# Changes to a minibinder for a Streptomyces isochorismatase-like protein

The target is an isochorismatase-like domain-containing protein from Streptomyces.

Target sequence: MTEFEPARTAVINIHWQYDIVKPEGAFGPFFAEGVQRHGVIAKNQLLTRAARAAGASVIHIRTAFRPGYTDLVINCPLLALVEERKALLDGTRGADLIEELTPEPGELTITHTRLTGFHGTDLNGILRGKGIDTVVLSGVATDHSVQGTAREAVNHGYRTLIAADACSAANDETHKAALDTFTLLGEIVTTQDVEAAFSR

Starting binder sequence: MTKEEVLAQLDPLERALFLMLPDSVQEAMIENAGKGKHSGIFTRLLGDDYDDDAQIEAAEWLDDYTERYKRRFLGQ

Predicted starting complex, target first:
């Protein structure tokens, strides 16, 4: 039975950005089909509403780069693809969070330039300062930034859960593989499990 | 052809990019298994008769991208 202390829990939404999840975005050809087919935007809306109602924190992670990609370090094909697609430039609609998941006043948005919400950001300091010991992750892509952020959360000592039905990858095989390889490190749950836990 | 047989035709970068494609596109490429006349690996796998213009354009771009990445970062 899943059980949380809402005041010690953060729901962390990862990469709900126009370029990543919308058909017309720079990475839409890779991710938009899975996002739409599995209804994961609606699952994320449920997750954030439940967290807000319970008094848990909601934190939004985005990735974005300065004009000219001056803060992009290309050391792998995925990061080269960002530059090649002209994706995720800060100040453009492509880097913005989608309207369906707009932060409410007081909710933080963390910007990173690597592969995870923790690397090179103040996320850990913020979570500790709020007394958070439990994180629930959702977002895109399951096998990239969700997985990486989850593993770093474990490294930092957080109880780490992934809301599997609120995550999407380019395809089902890599989505499942990312979740399966996390089960010795944390918990795989549904948005309904989290909602029920917050209502207790 | 099986997905394993398709993947066996791909070098490591091409394989990683194939696995980044949506399920519908991967399934089409597996079914067509190089029946196309295009010189690029992704457009050839997708085939000449695939009718999703956005996915065709993405496959063409991936062919160009793999050549540029190999030249720029892998010395090829």

However plausible they look, the structures and binding effects below are computed predictions, not measurements.

## P22->L + L62->A

Problem: How does P22->L + L62->A change the starting binder's predicted affinity?

Solution: It probably lowers it sharply. The binder's loop residue P22 rests against target F30, which L62 in helix 5 only grazes. The candidate has no reliable docking position. Losing proline's rigidity or leucine's bulk could be responsible, but the two are not separated. The start remains the running best.

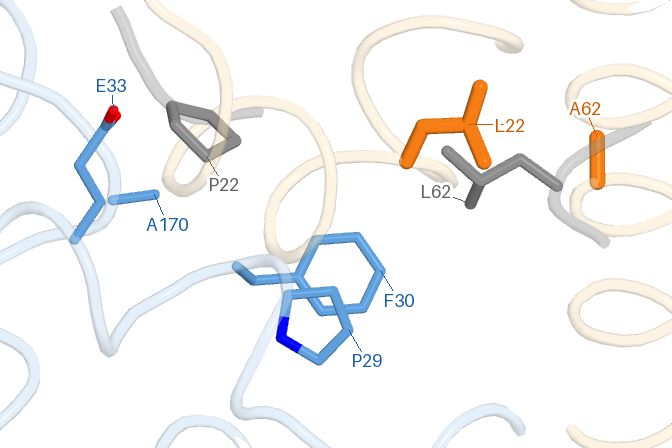
P22->L + L62->A is overlaid on the earlier pose, with old side chains gray, new ones orange, and target P29, F30, E33 and A170 blue. In every panel, a dashed line is a polar contact in that particular model; only those that persist from model to model count as bonds in the text.

## R72->S

Problem: Is R72->S an upgrade?

Solution: No, it is a predicted downgrade and is dropped. R72 in binder helix 5 forms a salt bridge with target E83. Serine is short and uncharged, so it cannot replace that pairing, which may be why the candidate's placement becomes uncertain.

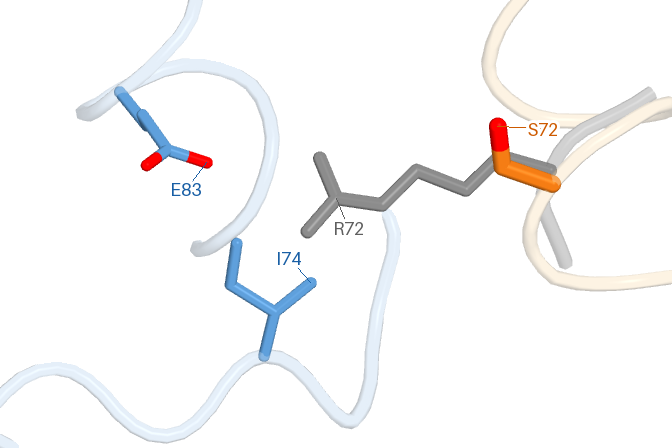
R72->S is shown beside target I74 and E83.

## L19->N + D53->P

Problem: With L19->N + D53->P, is modelled binding tightened or loosened?

Solution: Greatly tightened, by the look of the prediction. Position 19 in binder helix 2 keeps its backbone hydrogen bond to target N171, while position 53 in helix 5 has no lasting target contact either way. Elsewhere, binder P22 gains packing against target P29 and E33, and binder D23 gains a backbone hydrogen bond to E33.

Asparagine may suit the polar surroundings better, or proline may stiffen the binder, but neither can be credited alone. Both enter the running best.

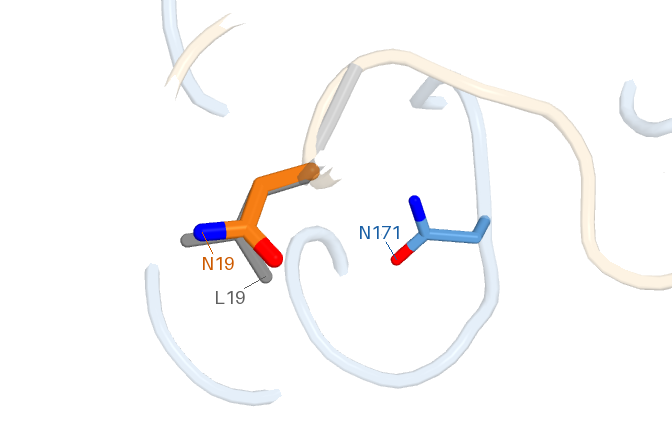
L19->N is shown beside target N171.

## D11->S + A58->F + W61->F

Problem: Should D11->S + A58->F + W61->F be avoided?

Solution: As a combination, yes: predicted binding drops steeply. In the running best, loop residue D11 makes no consistent target contact. In binder helix 5, A58 brushes target P29, and W61 lies against target L81, E84 and R85. The candidate yields no trustworthy complex, so contacts cannot identify the harmful change, and it is set aside.

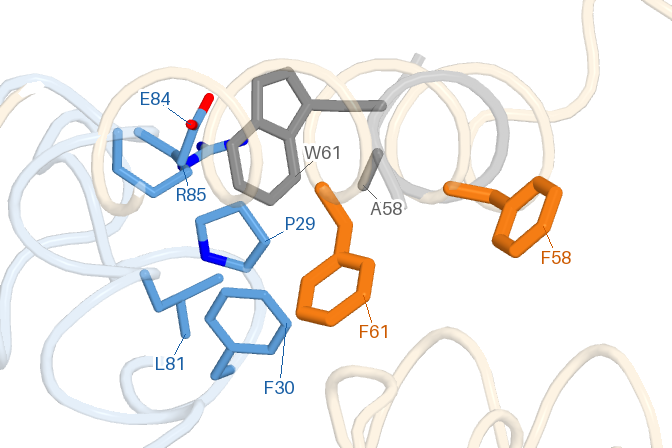
W61->F + A58->F is overlaid on the earlier pose near target P29, F30, L81, E84 and R85.

## V25->L + A58->F + W61->F

Problem: Is V25->L + A58->F + W61->F tolerated without loss of predicted affinity?

Solution: Yes, and computed affinity even improves, making this the running best. Binder F58 reaches target P29 and F30, plausibly filling space that alanine leaves empty, while F61 retains tryptophan's partners. Position 25 in helix 3 stays off the interface. Binder M20 shifts from target L81 to L78, and binder L21 and P22 lose target F30 and P29, respectively.

The previous candidate has the same phenylalanines, so the contrast suggests that D11->S hurts, V25->L helps, or both.

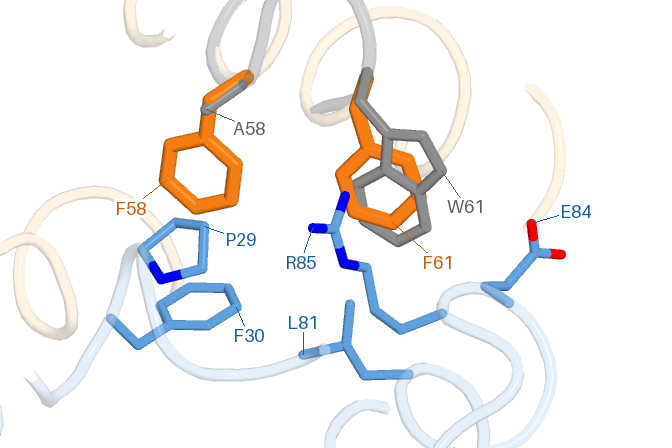
W61->F + A58->F is shown with target P29, F30, L81, E84 and R85.

## K3->T + F58->W + Y65->H

Problem: How does K3->T + F58->W + Y65->H change expected affinity?

Solution: It is predicted to lower it greatly, and no convincing bound arrangement emerges. In the running best, K3 in helix 1 pairs with target E173, F58 covers target P29 and F30, and Y65 in helix 5 meets target P77, A80, L81 and E84. Lost charge, an oversized tryptophan or a smaller, more polar histidine could each contribute. None is kept.

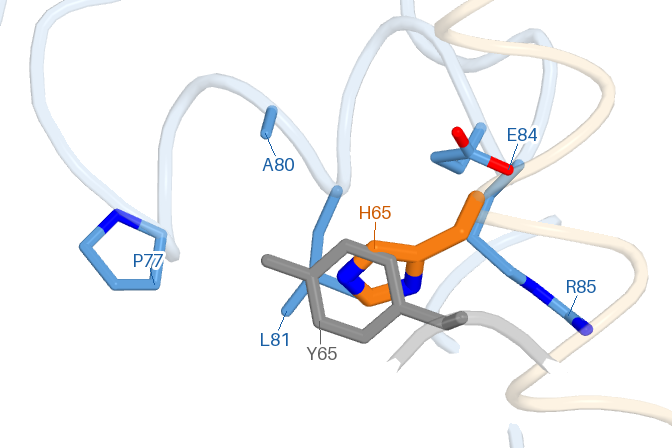
Y65->H is overlaid on the earlier pose near target P77, A80, L81, E84 and R85.

## Y65->F

Problem: Is Y65->F an upgrade?

Solution: Yes, a predicted upgrade, and it joins the running best. Binder Y65 hydrogen-bonds to the backbone of target P77. Phenylalanine lacks the hydroxyl and instead packs against P77, while retaining target A80, L81 and E84. This isolated change suggests that the largely nonpolar patch rewards ring packing more than a hydrogen bond whose polar group must shed water.

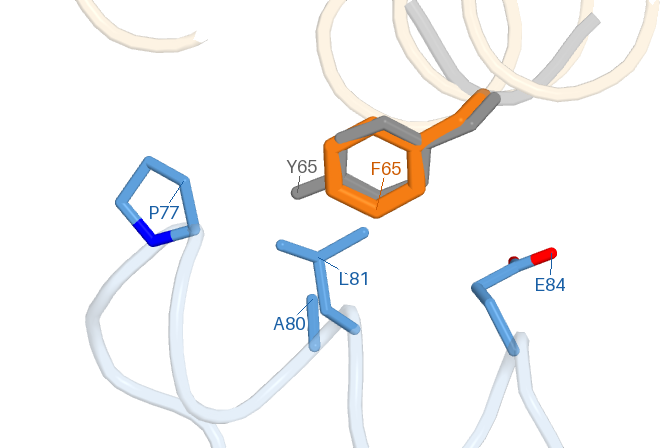
Y65->F is shown against target P77, A80, L81 and E84.

## N19->E + L21->F + F61->L

Problem: With N19->E + L21->F + F61->L, is modelled binding tightened or loosened?

Solution: Much loosened, according to the prediction, so the running best stands. Binder N19 has backbone hydrogen bonds to target N171 and T174, whereas E19 keeps only the first. Binder loop residue F21 adds packing on target F30, but L61 loses target L81 and E84, retaining only R85. Binder D23 also loses its backbone bond to target E33. Removing the ring at 61 is a plausible cause, though not an isolated one.

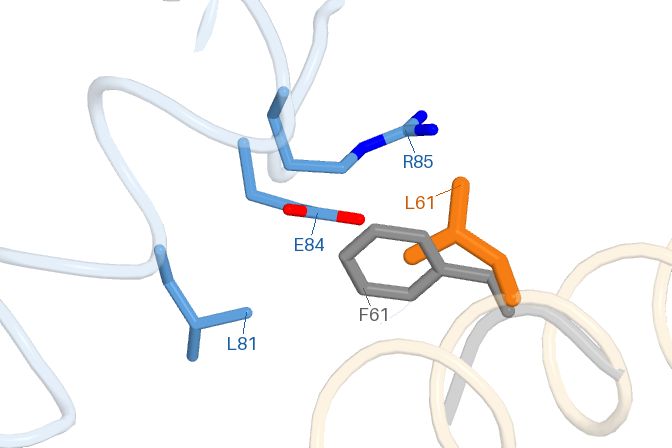
F61->L is shown beside target L81, E84 and R85.

## D23->N + F58->Y

Problem: Should D23->N + F58->Y be avoided?

Solution: Yes, expected binding drops, and the pair is not kept. D23 in binder helix 3 forms a salt bridge with target R37, despite the nearby acidic target residues E33 and D172. Asparagine preserves the hydrogen bonds and removes the like-charge proximity, but loses R37. Binder Y58 keeps target P29 and F30 while losing the R85 contact that F58 now makes. The bridge may outweigh the repulsion, although tyrosine could share the blame.

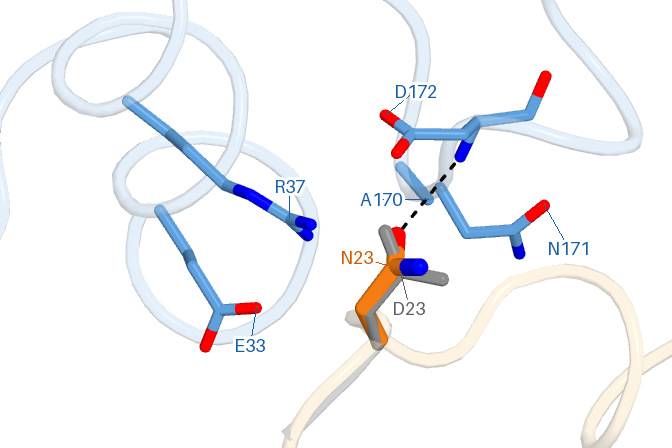
D23->N is shown among target E33, R37, A170, N171 and D172.

## S24->K + F65->E

Problem: Is S24->K + F65->E tolerated without loss of predicted affinity?

Solution: No, much of the computed affinity is lost. S24 in binder helix 3 hydrogen-bonds to target E33. Lysine finds no stable contact despite its complementary charge, and binder P22 and D23 also lose E33. Binder E65 gives up target P77 and A80 and brings negative charge close to target E84. Both changes look unfavorable, and neither is carried forward.

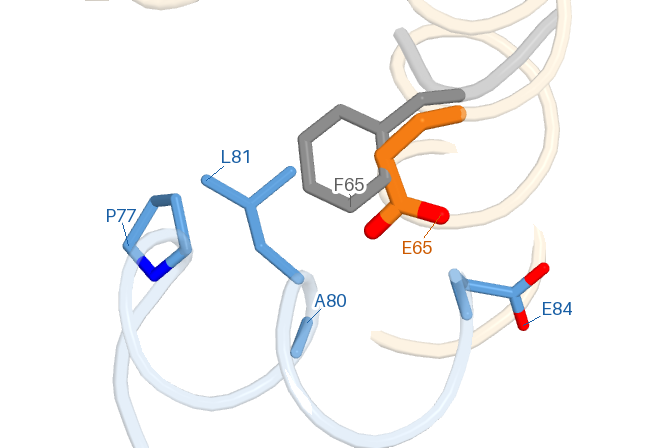
F65->E is shown against target P77, A80, L81 and E84.

## E14->Q + M29->L + K37->H

Problem: How does E14->Q + M29->L + K37->H change expected affinity?

Solution: It probably leaves it about unchanged. These binder positions lie in helix 2, helix 3 and a loop, respectively, and none holds a target contact before or after, which may explain the tolerance. Binder M20 gains target F31 while binder F58 loses target R85. The running best stays.

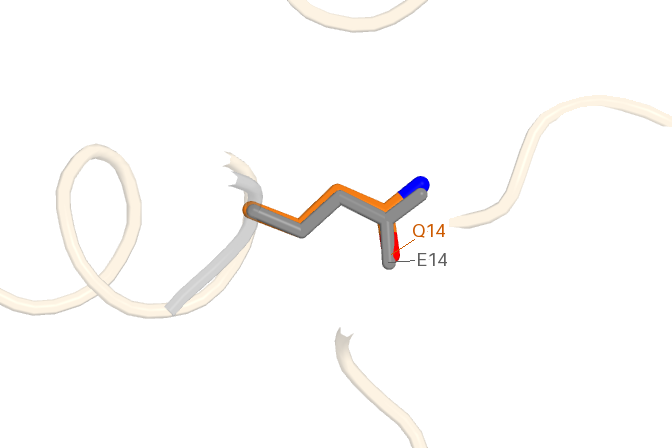
E14->Q is shown with no target residue close enough to draw.

## L17->V + P22->I

Problem: Is L17->V + P22->I an upgrade?

Solution: No, it is a large predicted downgrade, with no dependable binding geometry, and is discarded. L17 in binder helix 2 only skims target L81, while binder P22 sits against target F30 and E33. As with P22->L, the loop may need proline's constraint, but valine's poorer fit to a helix could also matter.

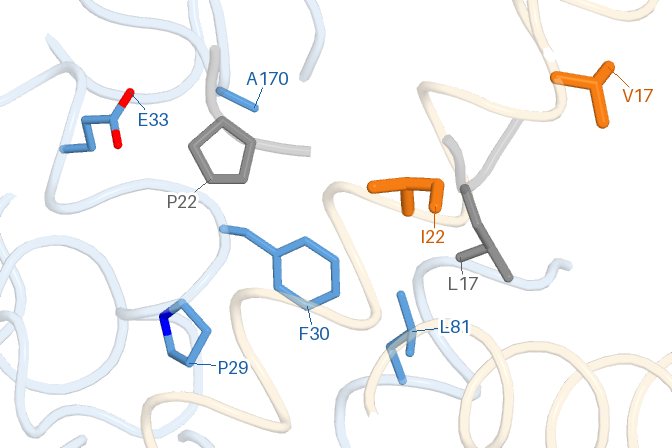
P22->I + L17->V is overlaid on the earlier pose near target P29, F30, E33, L81 and A170.

## I41->M

Problem: With I41->M, is modelled binding tightened or loosened?

Solution: Seemingly neither. Position 41 in binder helix 4 has no persistent target contact with either side chain, so exchanging one hydrophobic residue for another presumably disturbs little. The running best keeps I41.

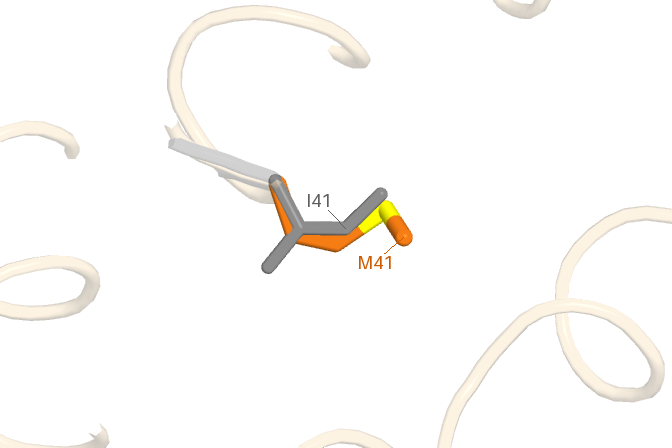
I41->M is shown with no target residue within drawing range.

## F58->Q

Problem: Should F58->Q be avoided?

Solution: Not necessarily; it is predicted to be neutral. Binder Q58 still packs against target P29 and F30, and replaces packing on target R85 with a hydrogen bond. Binder M20 picks up target F31 and L81, and binder L21 regains target F30. A ring therefore appears dispensable at 58, perhaps because glutamine offers similar reach. The running best retains F58.

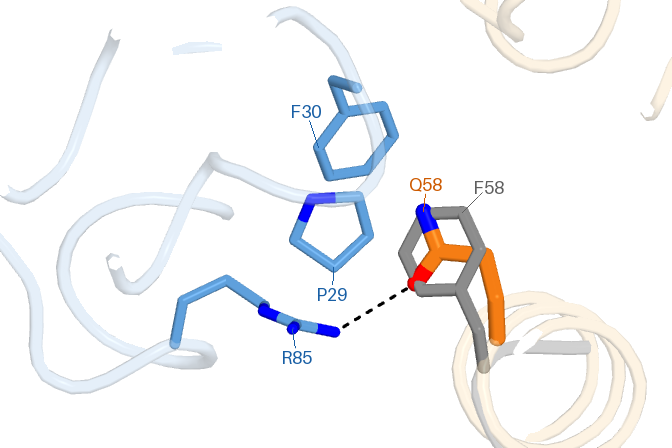
F58->Q is shown beside target P29, F30 and R85.

## F58->N + F61->Q

Problem: Is F58->N + F61->Q tolerated without loss of predicted affinity?

Solution: No, modelled affinity falls heavily, and the pair is dropped. Binder N58 touches target P29 and hydrogen-bonds to R85 but, unlike the longer glutamine, misses F30. Binder Q61 loses target L81 and E84 and scarcely reaches R85. Together with the L61 candidate, this suggests that position 61 needs a broad ring, though neither tests that position alone.

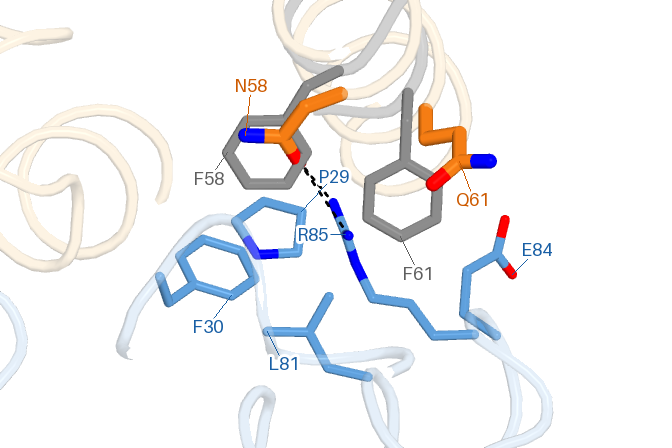
F58->N + F61->Q is shown with target P29, F30, L81, E84 and R85.

## L13->I

Problem: How does L13->I change expected affinity?

Solution: Probably very little. At this position in binder helix 2, both leucine and isoleucine lean on target P77, which seems to accept either nonpolar shape. Binder F58 loses target R85 without an evident penalty. L13 stays in the running best.

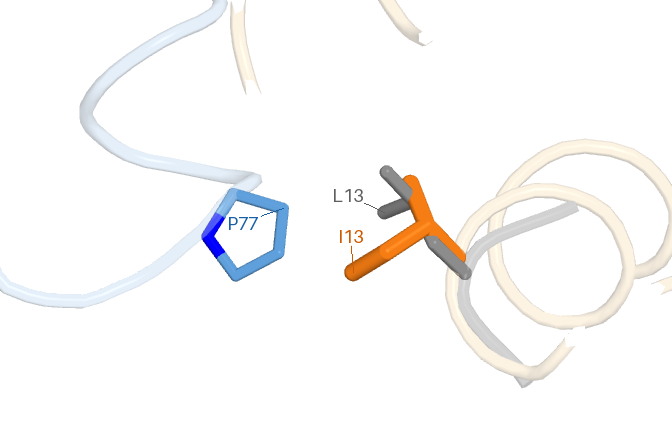
L13->I is shown beside target P77.

## L25->M + L74->M

Problem: Is L25->M + L74->M an upgrade?

Solution: No, the prediction is more of a sidegrade, and the running best is unchanged. These positions in binder helices 3 and 5 remain hydrophobic and make no sustained target contact. Binder P22 loses its packing on target F30, apparently at little cost.

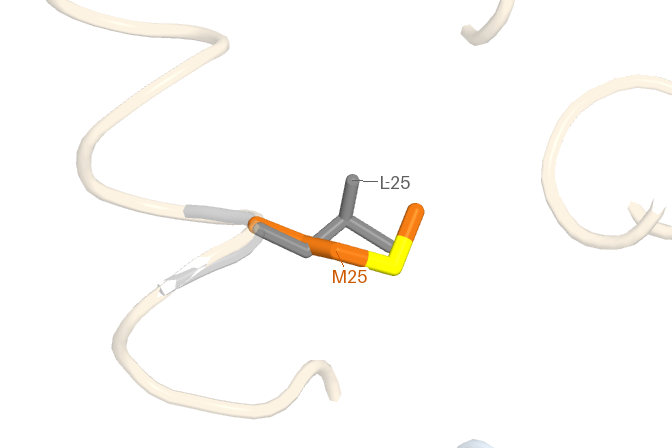
L25->M is shown with no target residue near enough to include.

## F58->R + R68->H

Problem: With F58->R + R68->H, is modelled binding tightened or loosened?

Solution: Loosened, by the look of the prediction, so neither change is kept. Binder R58 retains target P29 but loses F30 and R85. In binder helix 5, H68 offers only a hydrogen bond to target E84, where arginine makes a salt bridge. Reduced packing, lost charge pairing or both may explain the decline, which new contacts from binder M20 and L21 do not offset.

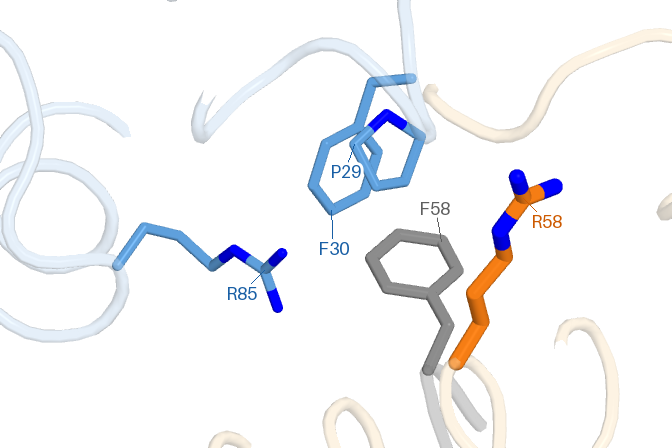
F58->R is shown beside target P29, F30 and R85.

## L19->N + V25->L + D53->P + A58->F + W61->F + Y65->F

The overall best is the candidate produced by Y65->F, which carries all these changes. Its predicted binding is far better than the start's, and its interface is modelled with confidence.

Final binder sequence: MTKEEVLAQLDPLERALFNMLPDSLQEAMIENAGKGKHSGIFTRLLGDDYDDPAQIEFAEFLDDFTERYKRRFLGQ

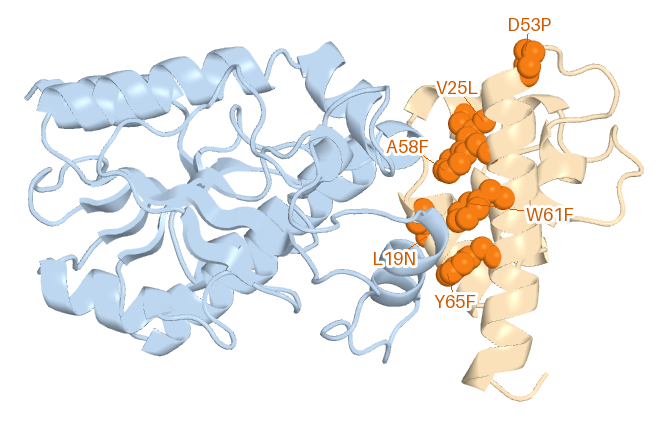
The whole final complex shows the target in pale blue, the binder in pale orange, and side chains that differ from the start as orange spheres.

## What this target wants from a binder

The predictions favor an aromatic face on binder helix 5, with F61, F65, Y69 and F73 covering the target stretch from I74 to R85. Phenylalanine over tyrosine at binder position 65 is the clearest preference. Binder position 58 does well with phenylalanine or glutamine, both of which reach target P29 and F30, while position 13 accepts leucine or isoleucine against target P77.

They also favor complementary charges: binder R72 with target E83, and, with less direct evidence, binder R68, D23 and K3 with target E84, R37 and E173, respectively. Binder residues 19 to 24 add backbone bonds to target N171, packing from M20 and P22 on target F30, and a small hydrogen-bonding serine facing target E33.

The predictions argue against shortening binder R72 to serine. Less certainly, because these changes come in combinations, they discourage replacing binder P22, removing the ring at 61, or placing lysine at 24 or an acid at 65. Mild changes away from the interface are mostly neutral, but the contrast between the D11->S and V25->L candidates suggests that a position can matter without touching the target.